Antibody Fv mutants against a Bacteroidia ECF sigma factor

The target was an RNA polymerase sigma-70 factor of the ECF subfamily from Bacteroidia, possibly a single domain of it. The site was a mostly helical surface, with a hydrophobic patch bordered by polar and charged residues.

Target sequence: MTTMQFNDRLLGLQDKLLYFALSLTANDEDARDLLQETILKALTYRKQFTANTNFKAWVFTIMKNTFINNYRRNQKTRNTFDGNEDAAGGL

Starting Fv: VH: QVQLVQSGAEVKKPGASVKVSCKASGYTFRNFNIHWVRQAPGQGLEWVGWISAYDGDTFYAQKFRGRVTMTRDTSISTAYMELSRLRSDDTAVYYCARGGFLGYSLAFLYWGRGTLVTVSS VL: QAVLTQPPSVSGAPGQRVTISCTGSSSNPRDRTKVHWYQQLPGTAPKLLIYGNNNRPSGVPDRFSGSKSGTSASLAITGLQAEDEADYYCQSLDIRLRVHVFGGGTQLTVL

Computed backbone of the complex, before any changes:
């Protein structure tokens, strides 16, 4: 798969990835950041994708794992959402 | 440069179906969902659903599930919305719309001019 | 179904400031994304005016501004002009229901 073909397939998922990021984060800015980080990771790890497997599932797994890793890191610093626990994500 | 060109007005009888088209140009069609929004005369905007131009997945507002079918033809960059078992309260202008890029795709940046569908006996 | 509530009408004289509110039915801010605003001139398609609560697309004058606090969003129009007479709609995604919701619309009259 060429770099152009890979990039086109990834961009074709952008709306699906955004809806999934929103379901995970419940916050518009966090979802946008998660989407951008997921795209960057997919491009960085492109060579690890096996061409005969489910591309959508592979990218969605990257997003899910990225979200989980970000959540764990935020728990170690502070996770009261800057003093507003019930307003998580500021929607 | 982005354009969404819709099919012309339709007049239908109750119980019939209508299929509205939306031809996209000026961007890579497969990269963006197409949304459908309707507006009955003198009323507000009502979201109908979206179709993924990438793979044809759809999501419909509950009110339209079972009556609406959205399809697309990537070879001609065209999305379609078909509404069946038409009633007089389906009389509306039907718009297609596209969101912004990446994190802004929830804001409908580009709109077709609308297709008036009139349902009358 | 999710609801966004707008006043049915607002009015102002040329040069004045008007605001249009958009209030969600849920008190939980996690149920909605940022708010977008549309202007609809008579007989035309809606036009994106404000996105992401407070951003203007290219070509929208800076006398249009948006803000959001809690479950309520506001569109402000300063220096009101005759061509601003239109219908205005807010819109967001209800994350839980996965549906895009428009407010009922606000008719702005310029006196």
């Amino acid at each position: 798969m060429t770099t152009m073909q890979f990039n086109d397939r990834l961009l074709g998922l952008q709306d699906k990835l955004l809806y999934f990021a929103l379901s995970l984060t419940a916050n518009d800015e966090d979802a946008r950041d998660l989407l951008q980080e997921t795209i960057l990771k997919a491009l960085t790890y492109r060579k690890q994708f096996t061409a005969n497997t489910n591309f959508k599932a592979w990218v969605f797994t990257i997003m899910k794992n990225t979200f989980i890793n970000n959540y764990r890191r935020n728990q170690k610093t502070r996770n009261t959402f800057d003093g507003n626990e019930d307003a998580a994500g500021g929607l | 440069q982005v354009q969404l060109v819709q099919s012309g007005a339709e007049v239908k009888k109750p119980g019939a179906s209508v299929k509205v088209s939306c031809k996209a140009s000026g961007y890579t069609f497969r990269n963006f969902n197409i949304h459908w929004v309707r507006q009955a005369p003198g009323q507000g905007l009502e979201w109908v659903g979206w179709i993924s131009a990438y793979d044809g997945d759809t999501f419909y507002a509950q009110k339209f599930r079972g009556r609406v079918t959205m399809t697309r033809d990537t070879s001609i960059s065209t999305a379609y919305m078909e509404l069946s078992r038409l009633r007089s309260d389906d009389t509306a202008v039907y718009y297609c719309a596209r969101g912004g890029f990446l994190g802004y795709s929830l804001a409908f940046l580009y709109w077709g001019r609308g297709t008036l569908v009139t349902v009358s006996s | 179904q999710a609801v966004l509530t707008q006043p049915p009408s607002v009015s102002g004289a040329p040069g004045q400031r008007v605001t249009i509110s958009c209030t969600g039915s849920s008190s939980n801010p996690r149920d909605r994304t940022k708010v977008h605003w549309y202007q609809q001139l008579p007989g035309t398609a809606p036009k994106l005016l404000i996105y992401g609560n407070n951003n203007r697309p290219s070509g929208v004058p800076d006398r249009f501004s948006g803000s959001k606090s809690g479950t309520s969003a506001s569109l402000a129009i300063t220096g009101l002009q005759a061509e601003d007479e239109a219908d205005y709609y807010c819109q967001s995604l209800d994350i839980r229901l996965r549906v895009h919701v428009f407010g009922g619309g606000t008719q702005l009259t310029v006196l």

All structures and binding outcomes here were predicted by computation, and none was measured experimentally. Antibody residues are marked heavy or light and numbered sequentially along each chain, not by an antibody scheme.

In the starting model, the heavy chain loops lay along the target helix from L11 to L22, while the light chain reached target Y19, L22 and the region around D28. Each mutant was made from and compared with the current lead, initially the starting Fv.

1. Heavy N33S + D55N changed an asparagine in CDR-H1 that lay against target D15 with a backbone hydrogen bond, and an aspartate in CDR-H2 that formed a salt bridge with target K16. The mutant underperformed in silico by a wide margin. No reliable binding pose emerged. Losing the charge opposite target K16 may have hurt, but the two mutations could not be separated.

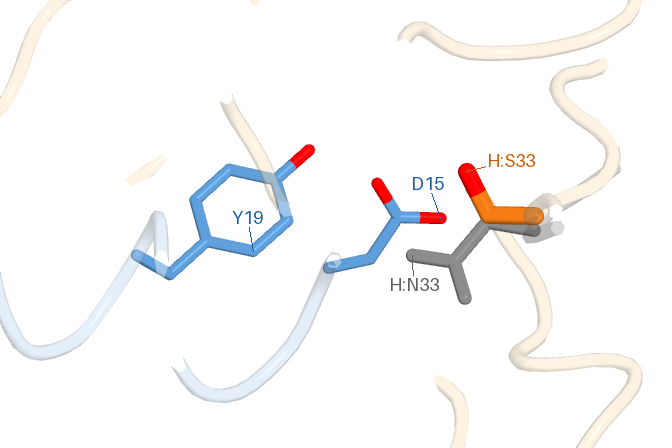
Heavy N33S laid onto the earlier design's pose, with the old side chain gray, the new one orange, and target D15 and Y19 blue. Dashes in these pictures mark polar contacts in a single prediction; the text counts only contacts that most of the models share.

2. Heavy D55I + D57R replaced the CDR-H2 aspartates that paired with target K16. This combination greatly underperformed in silico and could not be placed on the target with confidence. A hydrophobic side chain and a positive one were probably poor partners for the lysine.

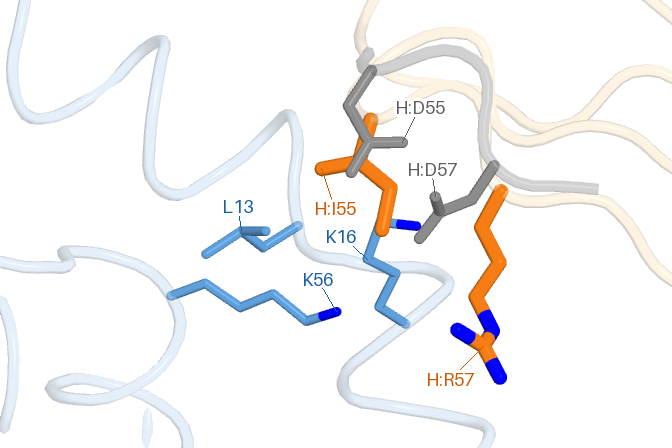
Heavy D55I + D57R overlaid on the earlier pose, near target L13, K16 and K56.

3. Heavy S52R put a long, positive side chain in place of a CDR-H2 serine that only grazed target K16. On its own, it underperformed severely in silico. The pose was uncertain, but arginine may have crowded the loop or repelled the lysine held by the neighboring aspartates.

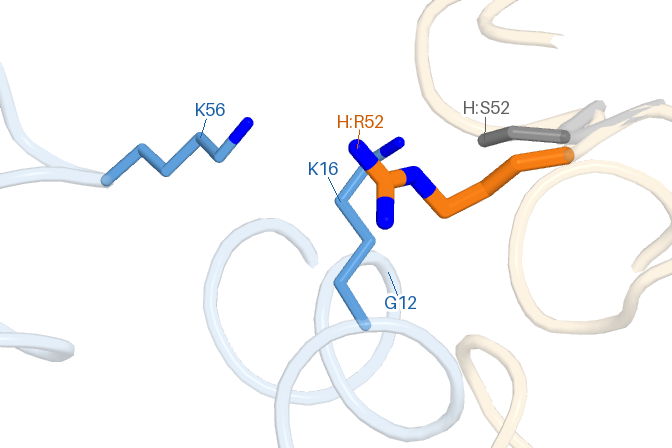
Heavy S52R overlaid on the earlier pose, near target G12, K16 and K56.

4. Heavy L106F enlarged a CDR-H3 residue that rested on target L18, Y19 and L22. It outperformed the starting Fv in silico and became the current lead. Phenylalanine kept those contacts and also reached target D15, while heavy W50 gained a hydrogen bond to target Y19. The ring probably filled the space over the hydrophobic patch more fully in this background.

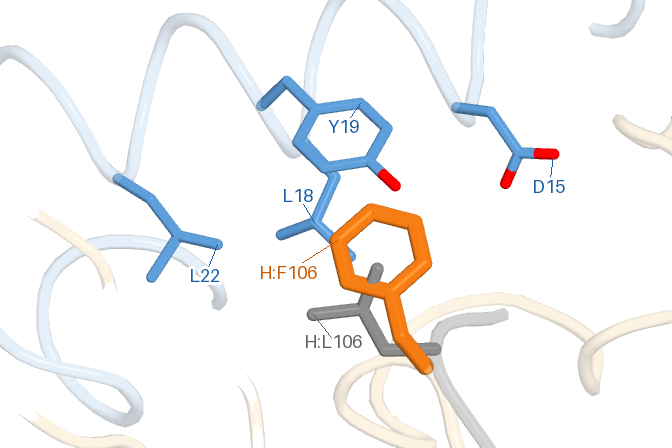
Heavy L106F with target D15, L18, Y19 and L22.

5. Heavy W50L + light T33H altered the CDR-H2 tryptophan that packed against and hydrogen-bonded to target Y19, and a CDR-L1 threonine touching target D28. In silico, the pair underperformed heavily, leaving no dependable pose. Leucine lacked both the broad ring and its hydrogen bond donor, a plausible cost, though the histidine may also have contributed.

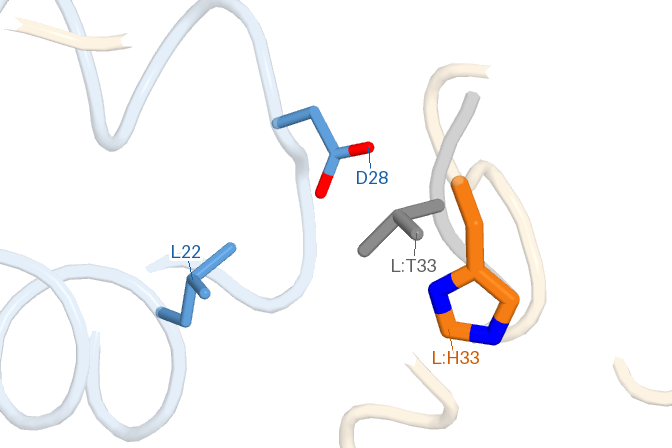
Light T33H with target L22 and D28.

6. Heavy R30K + light T33N changed a CDR-H1 arginine that skimmed target D8, R9 and G12, along with the threonine against target D28. The mutant underperformed sharply in silico. Lysine only brushed target G12, and asparagine made no lasting contact. Heavy Y54 gained target R9, but light K34 lost its backbone hydrogen bond to target D28 and light I95 left target A26. A looser light chain edge may explain the result.

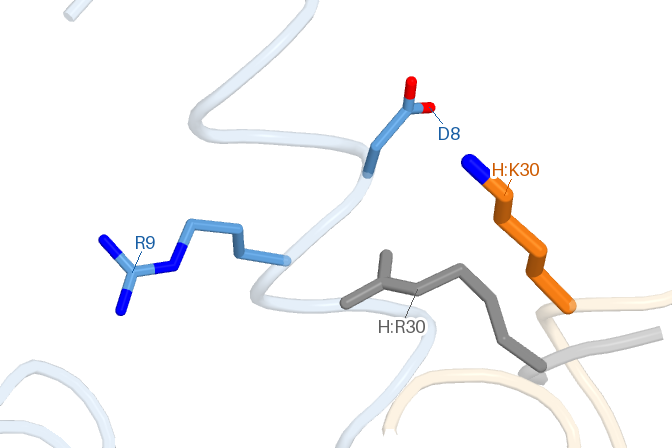
Heavy R30K with target D8 and R9.

7. Heavy D55E + light R30N lengthened the aspartate that bridged to target K16 and K56 in the current lead, and replaced a CDR-L1 arginine in marginal contact with target A26. It strongly underperformed in silico, and the complex was not confidently modelled. Glutamate kept the charge, so its extra reach or the light chain mutation may have been responsible.

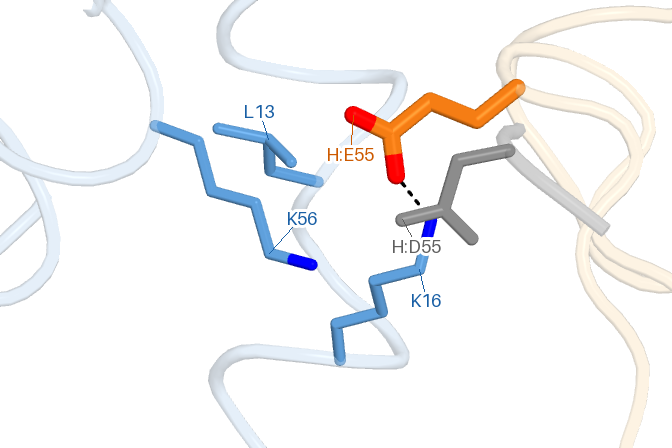
Heavy D55E with target L13, K16 and K56.

8. Heavy F106G removed the side chain covering target D15, L18, Y19 and L22. This single mutation underperformed in silico by a large margin and gave no trustworthy pose. Glycine probably left a gap over the hydrophobic patch and made CDR-H3 more flexible.

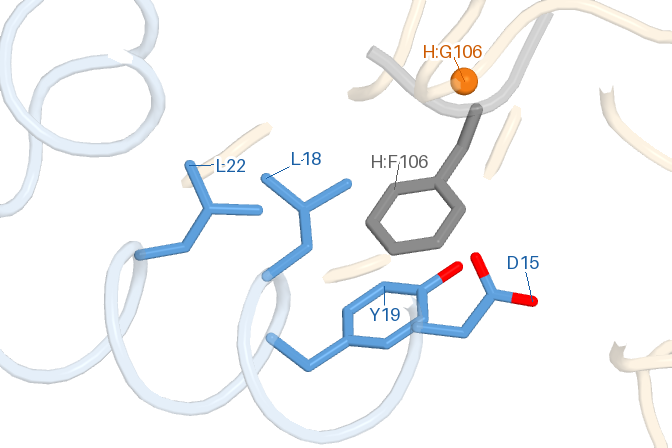
Heavy F106G with target D15, L18, Y19 and L22.

9. Heavy N33H + light H100W enlarged both the asparagine against target D15 and the CDR-L3 histidine that hydrogen-bonded to target Y19. The mutant greatly underperformed in silico. Its contacts could not be read reliably, but either new ring may have been too bulky for a closely fitted polar position.

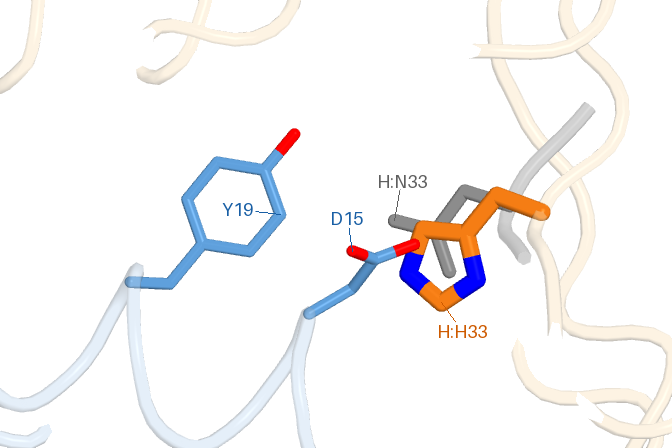
Heavy N33H with target D15 and Y19.

10. Heavy R30S + light R30S shortened two peripheral arginines, the heavy one grazing target D8, R9 and G12 and the light one target A26. The pair underperformed in silico. The heavy serine brushed target G12, and the light serine had no stable partner. Light T33 lost target D28, although light R32 gained a main-chain hydrogen bond to it and contact with target N27, and heavy D55 packed against target K16. These mixed changes did not explain the decline.

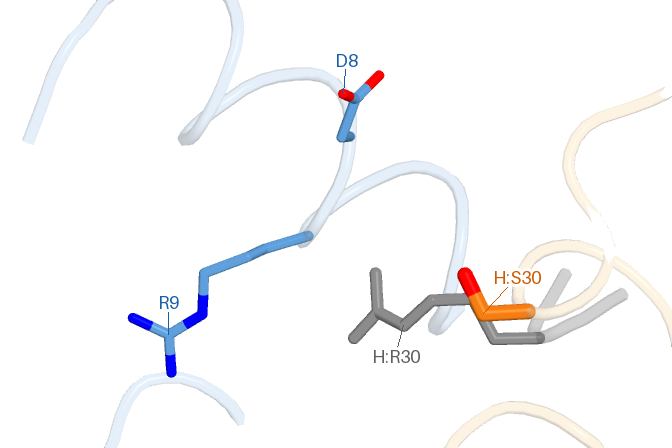
Heavy R30S with target D8 and R9.

11. Light K34R + R98Y changed a CDR-L1 lysine that met target D28 through packing and a backbone hydrogen bond, and a CDR-L3 arginine with no persistent target contact. In silico it underperformed severely, without a credible pose. The larger charged group at light 34 may have fitted poorly near target R32, but neither mutation was tested alone.

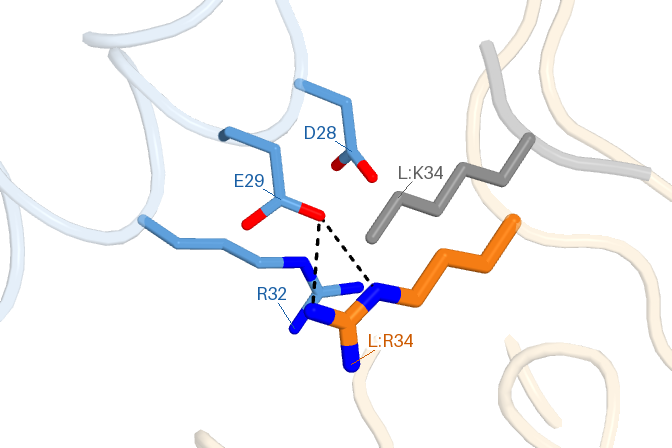
Light K34R with target D28, E29 and R32.

12. Heavy D55Q + light T33N put amides in place of the aspartate paired with target K16 and K56 and the threonine touching target D28. The mutant underperformed heavily in silico, and its placement was uncertain. Glutamine could not form salt bridges, a likely cost, although light T33N had also appeared in mutant 6 and could have shared the blame.

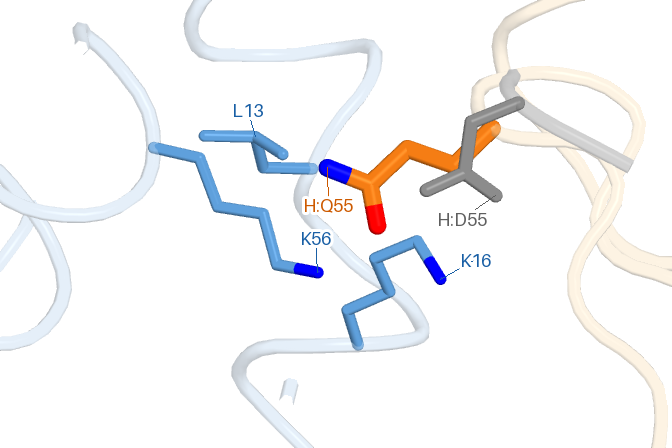
Heavy D55Q overlaid on the earlier pose, near target L13, K16 and K56.

13. Heavy Y54L + light R30E replaced a CDR-H2 tyrosine lying on target G12 and L13, and reversed the charge of the arginine that grazed target A26. It underperformed the current lead in silico. Leucine held only target L13, glutamate found no steady partner, and light T33 lost target D28. A flat ring may have covered the exposed helix surface at target G12 better than a branched side chain.

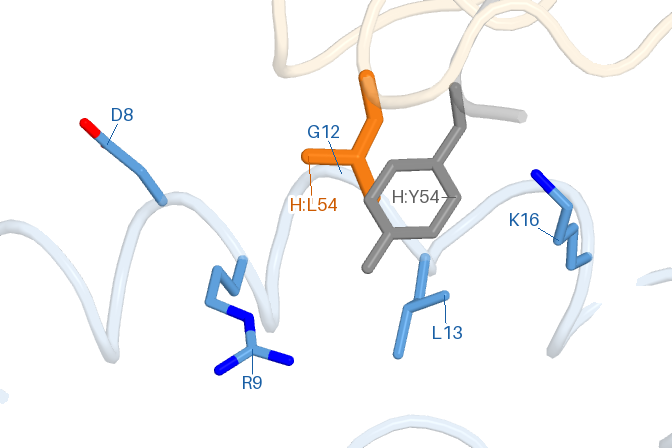
Heavy Y54L with target D8, R9, G12, L13 and K16.

14. Heavy N33D + light R30G made the asparagine against target D15 acidic and removed the side chain that brushed target A26. The mutant underperformed in silico by a wide margin, with no well-defined pose. Repulsion between the new aspartate and target D15 was a plausible cause.

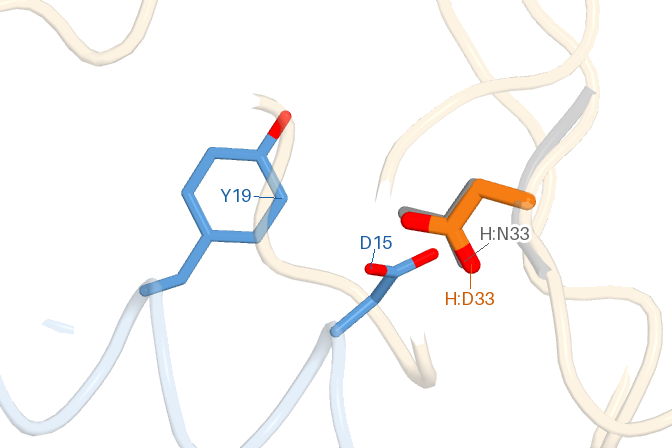
Heavy N33D overlaid on the earlier pose, near target D15 and Y19.

15. Heavy F106I + light K34S reduced the size of the residue on target D15, L18, Y19 and L22, and of the lysine that lay against target D28 with a backbone hydrogen bond. The pair outperformed in silico and was carried forward as the current lead. Isoleucine packed against target D28, while serine kept the backbone bond and added a further hydrogen bond to that aspartate. Heavy L102 gained a backbone hydrogen bond to target Q36 and light L93 reached target L22, though light T33 lost target D28. A small hydroxyl side chain probably suited the aspartate, but the credit could not be divided.

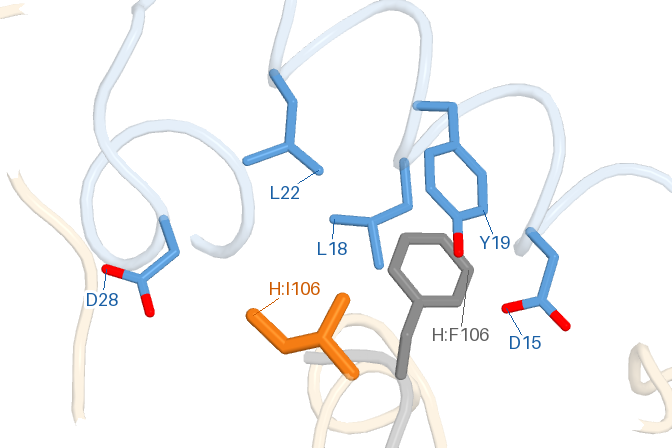
Heavy F106I with target D15, L18, Y19, L22 and D28.

16. Heavy N31H + light R30G changed a CDR-H1 asparagine that touched target L11, hydrogen-bonded to the backbone of target G12 and made a backbone bond to target Q14, and removed the arginine skimming target A26. This mutant outperformed in silico and became the current lead. Histidine kept the target L11 and Q14 contacts and hydrogen-bonded to the side chain and backbone of target D8, while glycine made no stable contact. Heavy R30 now packed against target D8 in a salt bridge, and heavy Y54 traded target L13 for R9. Better engagement of this end of the helix was the likely gain, although the histidine was never tested alone.

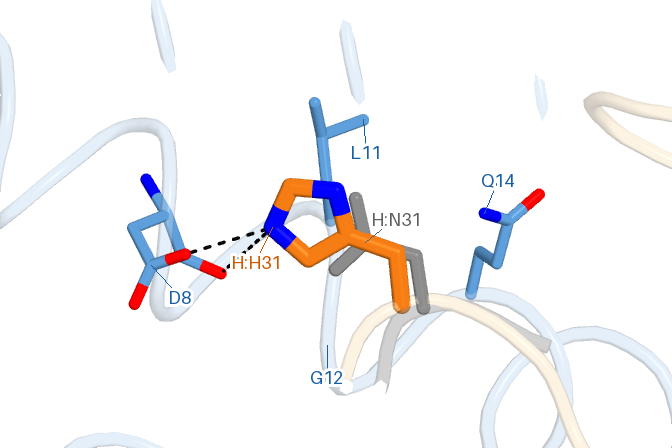
Heavy N31H with target D8, L11, G12 and Q14.

17. Heavy D55E + I106W lengthened the aspartate paired with target K16 and enlarged the isoleucine, which by then only grazed target L18, L22 and D28. In silico, the mutant underperformed. Glutamate formed salt bridges with target K16 and K56, and tryptophan covered target L18, Y19 and L22, hydrogen-bonding to the tyrosine. However, light L93 lost target Y19 and light I95 lost target A26, suggesting that the large ring made its contacts at the expense of CDR-L3.

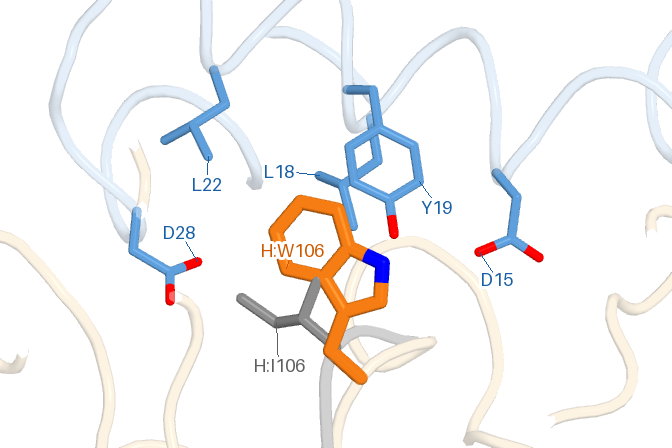
Heavy I106W with target D15, L18, Y19, L22 and D28.

18. Heavy H31T + I106F replaced the histidine that engaged target D8, L11 and Q14, and restored phenylalanine where isoleucine lightly touched target L18, L22 and D28. It greatly underperformed in silico. Phenylalanine packed against those same residues and heavy L102 gained target L35, but threonine kept only target L11 and Q14. Packing was also lost between heavy R30 and target D8, heavy Y54 and target R9, and light S34 and target D28. Since phenylalanine had helped in mutant 4, the thinner network around target D8 seemed the likelier cause.

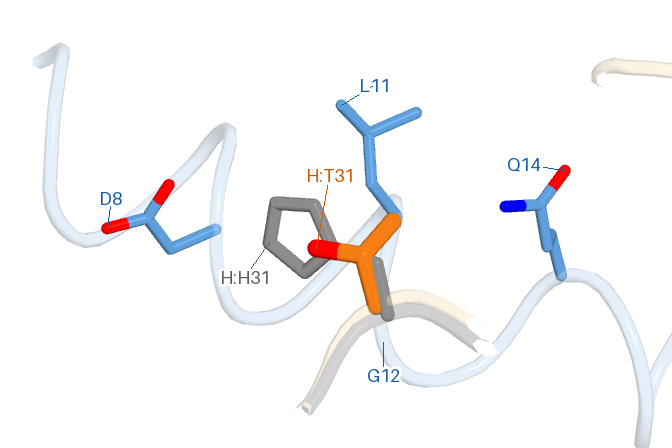
Heavy H31T with target D8, L11, G12 and Q14.

The best design overall was mutant 16, which differed from the start by heavy N31H + L106I and light R30G + K34S. It far outperformed the starting Fv in silico, and its interface was predicted with confidence.

Final Fv: VH: QVQLVQSGAEVKKPGASVKVSCKASGYTFRHFNIHWVRQAPGQGLEWVGWISAYDGDTFYAQKFRGRVTMTRDTSISTAYMELSRLRSDDTAVYYCARGGFLGYSIAFLYWGRGTLVTVSS VL: QAVLTQPPSVSGAPGQRVTISCTGSSSNPGDRTSVHWYQQLPGTAPKLLIYGNNNRPSGVPDRFSGSKSGTSASLAITGLQAEDEADYYCQSLDIRLRVHVFGGGTQLTVL

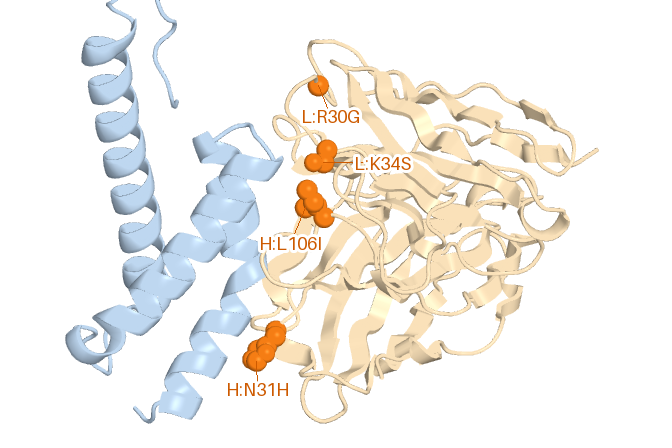
The whole final complex, with the target pale blue, the Fv pale orange and the side chains that differ from the start as orange spheres.

Along the target helix, the predictions favored closely matched polar partners: histidine at heavy 31 and arginine at heavy 30 for target D8, heavy N33 and S105 for target D15, and aspartates at heavy 55 and 57 for target K16. The ring of heavy Y54 covered target G12. Heavy F101, L102 and Y104 held target L11, Q14, Q36 and R32, although they, like heavy S105, were never varied.

At the hydrophobic patch, the models favored heavy W50 and light H100 as hydrogen-bonding rings around target Y19, with aliphatic light L93 and I95 over target L22. Heavy 106 appeared to suit a hydrophobic residue such as isoleucine or phenylalanine, depending on its neighbors, and the best design offered target D28 a small hydroxyl at light 34. The predictions disfavored glycine at heavy 106 and arginine at heavy 52. On the weaker evidence of paired mutations, they also disfavored removing the CDR-H2 acids, replacing heavy N33 or light T33, and adding bulk at heavy 106 that cost light chain contacts.